# Shaping a nanobody against O-acetyl-ADP-ribose deacetylase 1

The starting design is a 116-residue nanobody that sits along a helix of O-acetyl-ADP-ribose deacetylase 1 from Pantoea vagans.

Target sequence: MKKITVIQGDITKVSAEAIVNAANSSLLGGGGVDGAIHRAGGPVILAECQLIRNRQGGCKVGDAVITGAGNLPADYVIHTVGPRWSDGRHDEDALLKRAYQSCFKLVDYHGIKTVSFPNISTGIYGFPKERAATIALDVIKHCIAENRTLENVNLVCFDAENYDLYLKLLN

Starting design: QLQLVESGGGLVQAGGSLRLSCTASGSPLGMGWFRQGPGKEREFVAYIIVSSGTTYYADSVKGRFTISRDNAKNTLYLQMNSLKSEDTAVYYCAALYFYGEPVRVWGKGTRVTVSS

Numbering runs sequentially along each chain, with no antibody scheme. Target residues are always marked as such; all others belong to the binder.

F44, Y47 and Y56 cover one end of the helix, around target P43, V44, L46 and A47. L29 and I49 meet target L51, and I49 also reaches target Q50. From CDR3, the third binding loop, L96 rests against target E48, R104 forms a salt bridge with that glutamate, and Y99 lies against target R55. P102 sits beside the helix on target I66, T67 and Y76.

All structures and binding effects here come from computation, not measurement.

## S52→D + R104→H

What happens when CDR2 gains an acid and CDR3 gives up an arginine?

Result: Predicted binding is stronger, and both replacements are carried forward. Unlike serine, D52 brushes target N54. H104 gives up the salt bridge to target E48 and only grazes target D75 and Y76, while Y47 gains contact with target L51. That salt bridge appears dispensable.

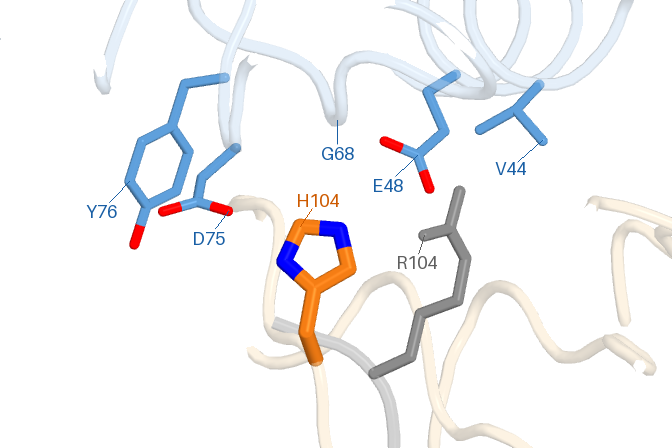
R104→H near target E48, D75 and Y76, with the old side chain gray, the new one orange and target residues blue. The close-ups each come from a single predicted structure, whose polar contacts are dashed; only those that persist from model to model count as bonds in the text.

## Y47→N + E101→I

How does the design respond to a small amide at the start of CDR2 and a hydrophobic residue in CDR3?

Result: This variant is expected to be a far weaker binder. Y47 spans target V44, A47, E48 and L51 and hydrogen-bonds to the glutamate, whereas N47 keeps only target V44. I101 loses light contact with target Y109 and H110, and the nanobody shifts. Losing the broad ring may contribute.

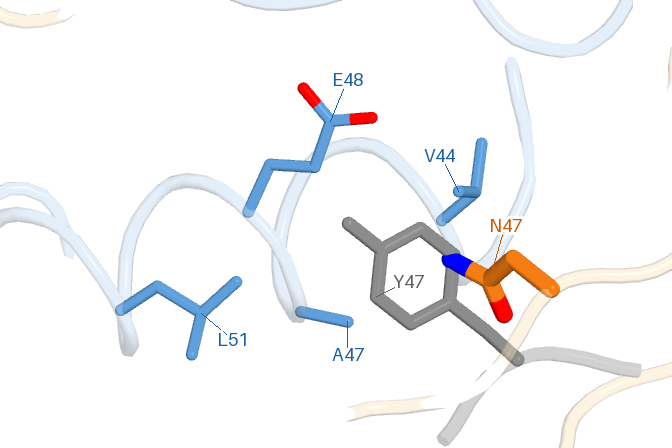
Y47→N beside target V44, A47, E48 and L51.

## G30→F + L96→H

What do new rings in CDR1 and CDR3 do?

Result: The pair is predicted to impair binding severely. G30 and L96 only skim target L51 and E48, respectively, and the variant cannot be placed reliably. Crowding is possible, but there are no dependable new contacts to show it.

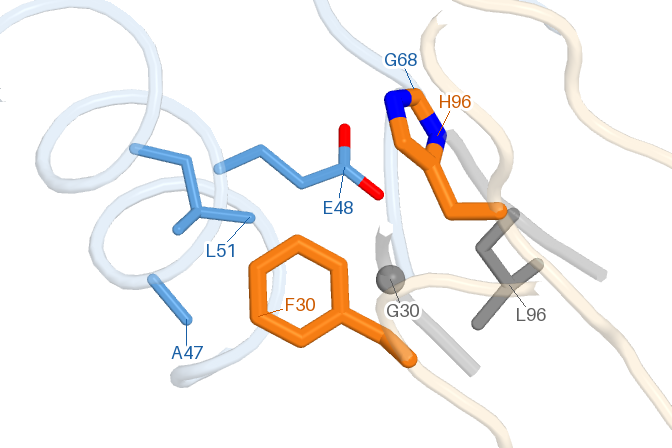
G30→F + L96→H with target A47, E48, L51 and G68.

## I49→Y + S51→N

How do two larger side chains fare in CDR2?

Result: Predicted binding is much weaker. Beforehand, I49 fits against target Q50 and L51, and S51 just reaches target N54. Afterward, the binding arrangement is uncertain, perhaps because tyrosine is too large for the isoleucine's place.

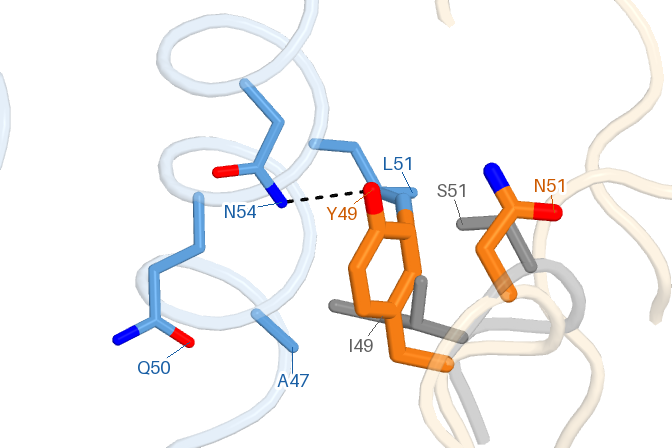
I49→Y + S51→N with target Q50, L51 and N54.

## G30→V + Y47→I

What if branched hydrophobic residues replace both a glycine and a tyrosine?

Result: The variant is predicted to bind more weakly. V30 reaches further than glycine, resting on target E48 and L51, but I47 keeps only target V44 and A47 from the tyrosine's footprint. F44, I49 and Y56 also lose helix contacts, which may outweigh the gains elsewhere.

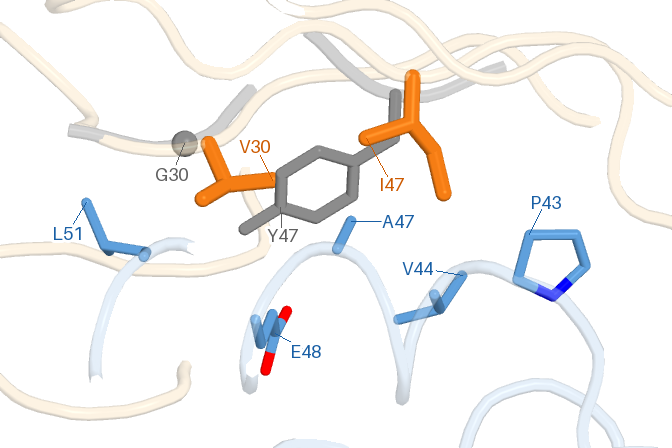
G30→V + Y47→I among target V44, A47, E48 and L51.

## D52→S

Does restoring the original serine make a difference?

Result: This replacement is predicted to impair binding, so D52 stays. Its faint contact with target N54 disappears with serine. The comparison shows that aspartate contributes alongside H104, although so light a contact hardly explains why.

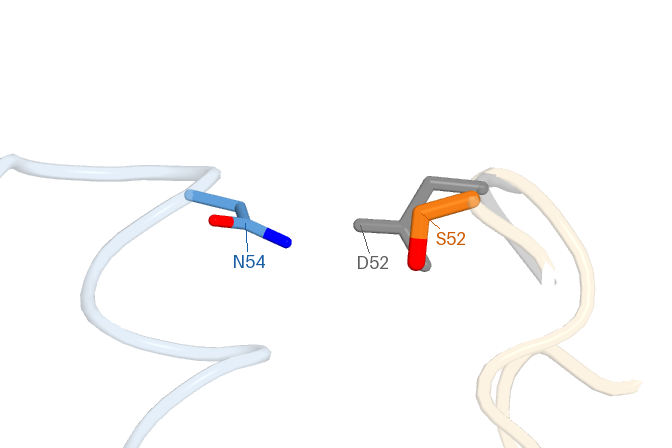
D52→S next to target N54.

## E101→L

What comes of exchanging a CDR3 acid for leucine?

Result: A weaker binder is expected. Glutamate grazes target Y109 and H110, whereas leucine settles against target Y109. Meanwhile Y56 loses target L46, suggesting that the peripheral gain comes at a cost on the helix.

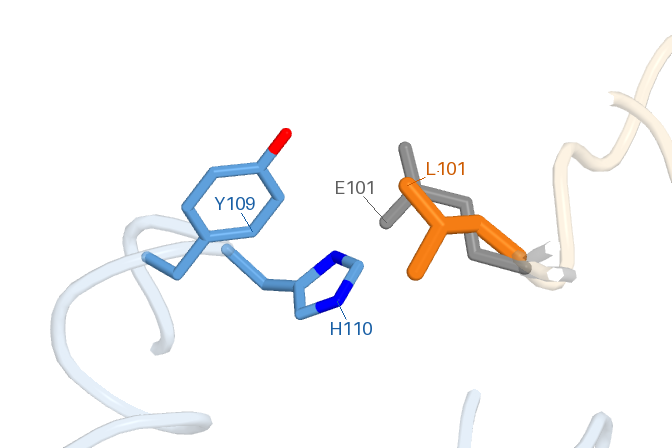
E101→L near target Y109 and H110.

## Y47→R

Can arginine stand in for this tyrosine?

Result: Predicted binding is far weaker. The tyrosine's broad contact with the helix gives way to a complex with no reliable arrangement. Although target E48 offers an opposite charge, this largely nonpolar patch seems to suit an aromatic ring better.

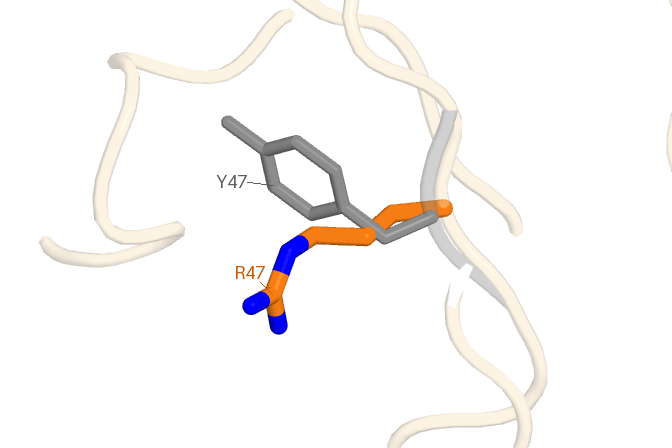
Y47→R, with the old binder laid onto the new pose and no target residue close enough to draw.

## Y97→I + E101→T

What follows from two shorter, branched residues in CDR3?

Result: Predicted binding is about the same, and the pair is not kept. I97 loses the tyrosine's hold on target E48 and L51, while T101 sits more firmly on target Y109. The nanobody shifts and R42 forms a salt bridge with target D75, so gains may offset losses.

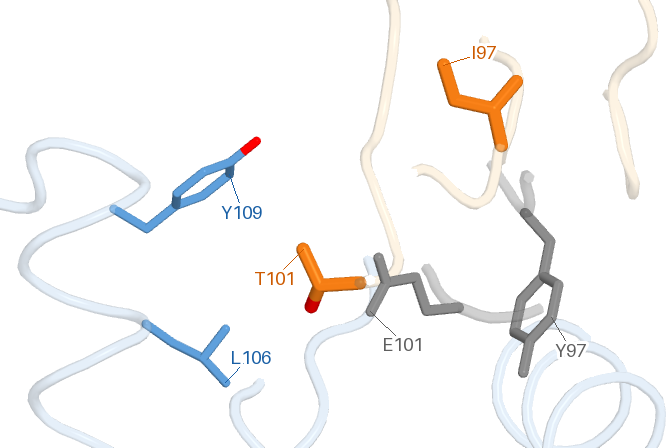
Y97→I + E101→T near target L106 and Y109, with the old binder laid onto the new pose.

## G30→M + I49→N

What if CDR1 gains a hydrophobic side chain while CDR2 loses one?

Result: Modelled binding is essentially unchanged, so the best design so far stands. M30 covers target A47 and L51, where glycine offers little. N49 trades isoleucine's packing for glancing contacts with target L51 and N54. One loop may be compensating for the other.

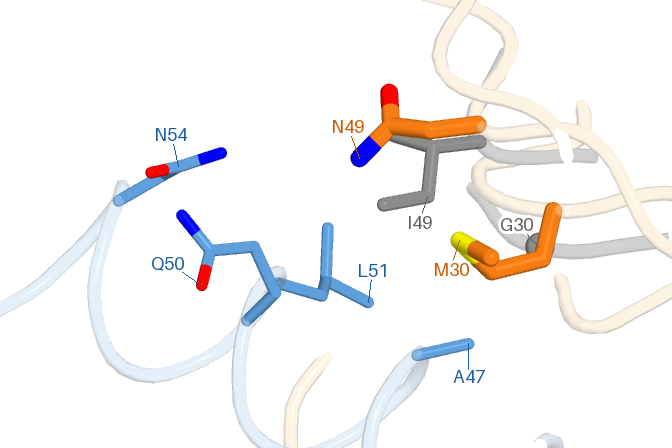
G30→M + I49→N with target A47, Q50, L51 and N54.

## Y56→F + L96→N

How does removing a hydroxyl just past the CDR2 loop combine with adding an amide to CDR3?

Result: The variant is predicted to bind more tightly and becomes the best design so far. F56 keeps target L46 and A47 but releases target P43. Where leucine skims target E48, N96 rests on target L51. Y99 gains target L51 and R55, while Y47 loses target V44 and E48, hydrogen bond included. Neither replacement can be credited alone.

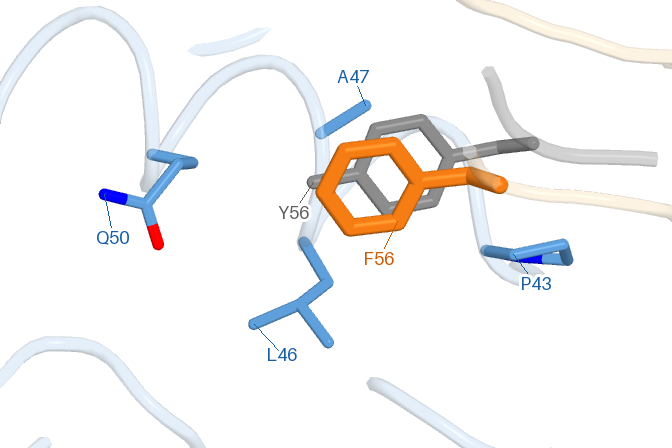
Y56→F beside target P43, L46, A47 and Q50.

## Y99→D

What happens when a small acid replaces this CDR3 ring?

Result: The replacement is predicted to improve binding and is carried forward. D99 retains the tyrosine's contacts with target L51 and R55, adds target I52, and forms a salt bridge with the arginine. Charge pairing is a likely reason, perhaps helped by a new hydrogen bond from N96 to target E48.

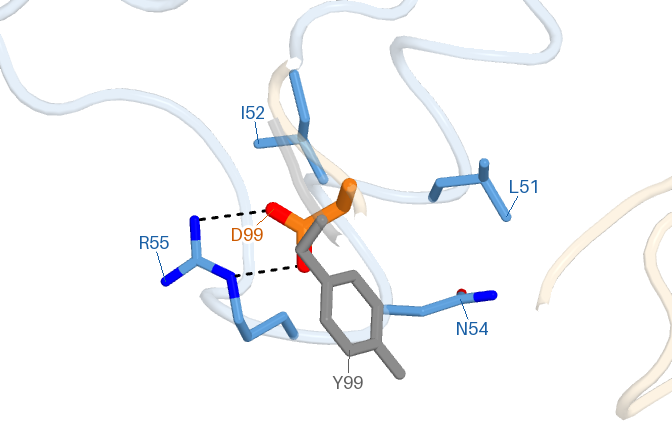
Y99→D with target L51, I52, N54 and R55.

## F56→Y + V103→R

What is the effect of restoring the hydroxyl and placing arginine late in CDR3?

Result: Expected binding stays about level, and neither replacement is kept. Y56 exchanges target L46 for target P43, and R103 loses valine's backbone hydrogen bond to target E48. The nanobody shifts and D99 loses packing, possibly balanced by new contacts such as F98 against target R55.

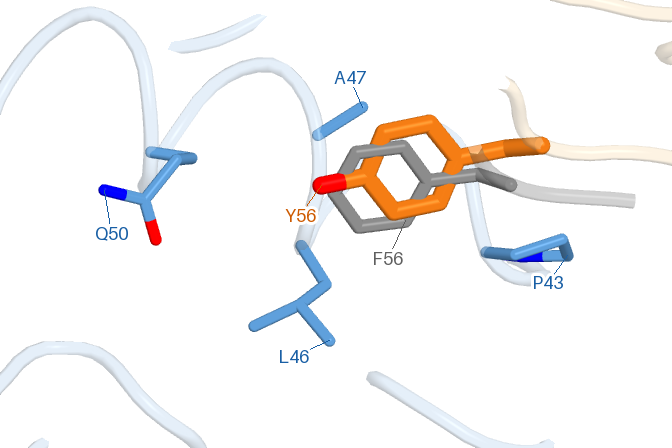
F56→Y near target P43, L46, A47 and Q50.

## L29→V + D99→L

How does a shorter CDR1 side chain fare together with leucine in place of the CDR3 aspartate?

Result: This variant is predicted to bind far more weakly. V29 still meets target L51, but L99 only brushes target R55 and cannot pair with its charge. The hydrogen bonds from N96 and V103 to target E48 also vanish. Losing the acid is the likelier cause, though it is not isolated here.

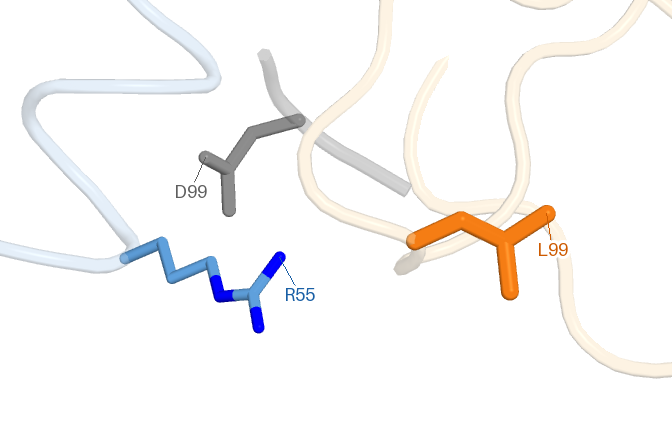
D99→L beside target R55, with the old binder laid onto the new pose.

## V103→N

Does it matter if this valine alone becomes a polar amide?

Result: A much weaker binder is expected. The backbone hydrogen bond to target E48 goes, as does D99's packing on target L51, I52 and R55. Valine may help position the loop, but F56→Y + V103→R loses the same contacts at little cost, so they do not explain the size of the drop.

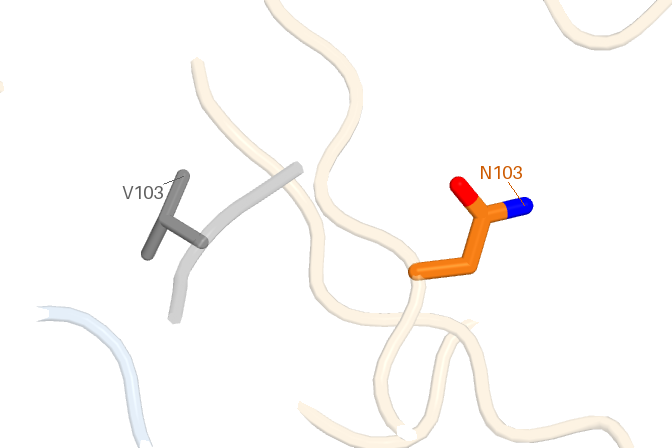
V103→N, with the old binder laid onto the new pose and no target residue within drawing range.

## F56→W + G100→F

What does extra aromatic bulk do at these two positions?

Result: Predicted binding is weaker. W56 covers target L46 and A47 just as phenylalanine does, while F100 loses glycine's light touch on target I52 and I66. N96 loses its hydrogen bond and D99 some packing, suggesting that CDR3 may depend on glycine's flexibility.

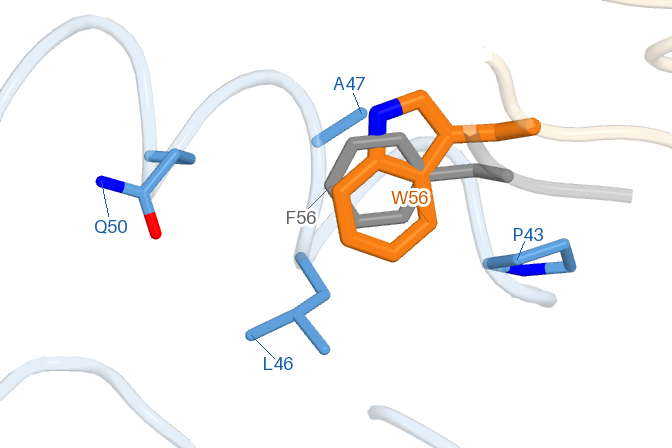
F56→W with target P43, L46, A47 and Q50.

## F56→K + N96→F

What if the ring beyond CDR2 becomes lysine and the CDR3 amide becomes a ring?

Result: Together they are predicted to impair binding greatly. Beforehand, F56 covers target L46 and A47, and N96 engages target E48 and L51. The variant has no trustworthy placement. A charge on a nonpolar patch, a bulky ring replacing a hydrogen-bond donor, or both could be responsible.

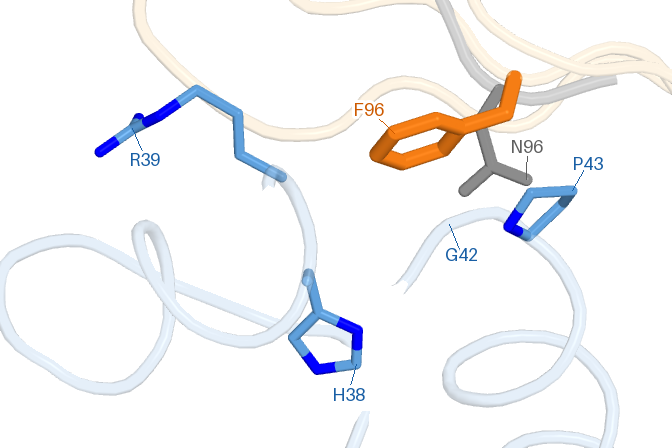
N96→F near target H38, R39, G42 and P43, with the old binder laid onto the new pose.

## The final design and what the target favors

The best design overall carries S52→D + Y56→F + L96→N + Y99→D + R104→H. It is predicted to bind far more tightly than the start, with a confidently modelled interface.

Final design: QLQLVESGGGLVQAGGSLRLSCTASGSPLGMGWFRQGPGKEREFVAYIIVSDGTTFYADSVKGRFTISRDNAKNTLYLQMNSLKSEDTAVYYCAANYFDGEPVHVWGKGTRVTVSS

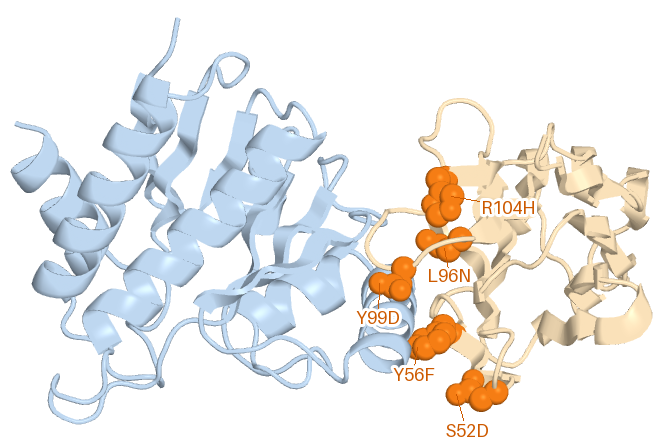
The final complex, with the target pale blue, the binder pale orange and side chains that differ from the start as orange spheres.

The predictions favor nonpolar cover along the target helix. Aromatic F44, Y47 and F56 together cover target P43, V44, L46 and A47, while aliphatic L29 and I49 converge on target L51. Beside the helix, compact P102 rests on target T67, G68 and Y76.

They also favor polar partners for the helix's charges: an acid at binder position 99 for target R55, and hydrogen bonds from N96 and the V103 backbone to target E48. Aspartate is preferred to serine at binder position 52.

The clearest replacements to avoid are Y47→R and V103→N, and every variant lacking Y47 is predicted to bind more weakly. So are those with new aromatic rings at binder positions 30, 49, 96 or 100, although each ring comes with a second replacement. Overall, the predictions favor preserving the fit along the helix over adding packing at the periphery, such as on target Y109.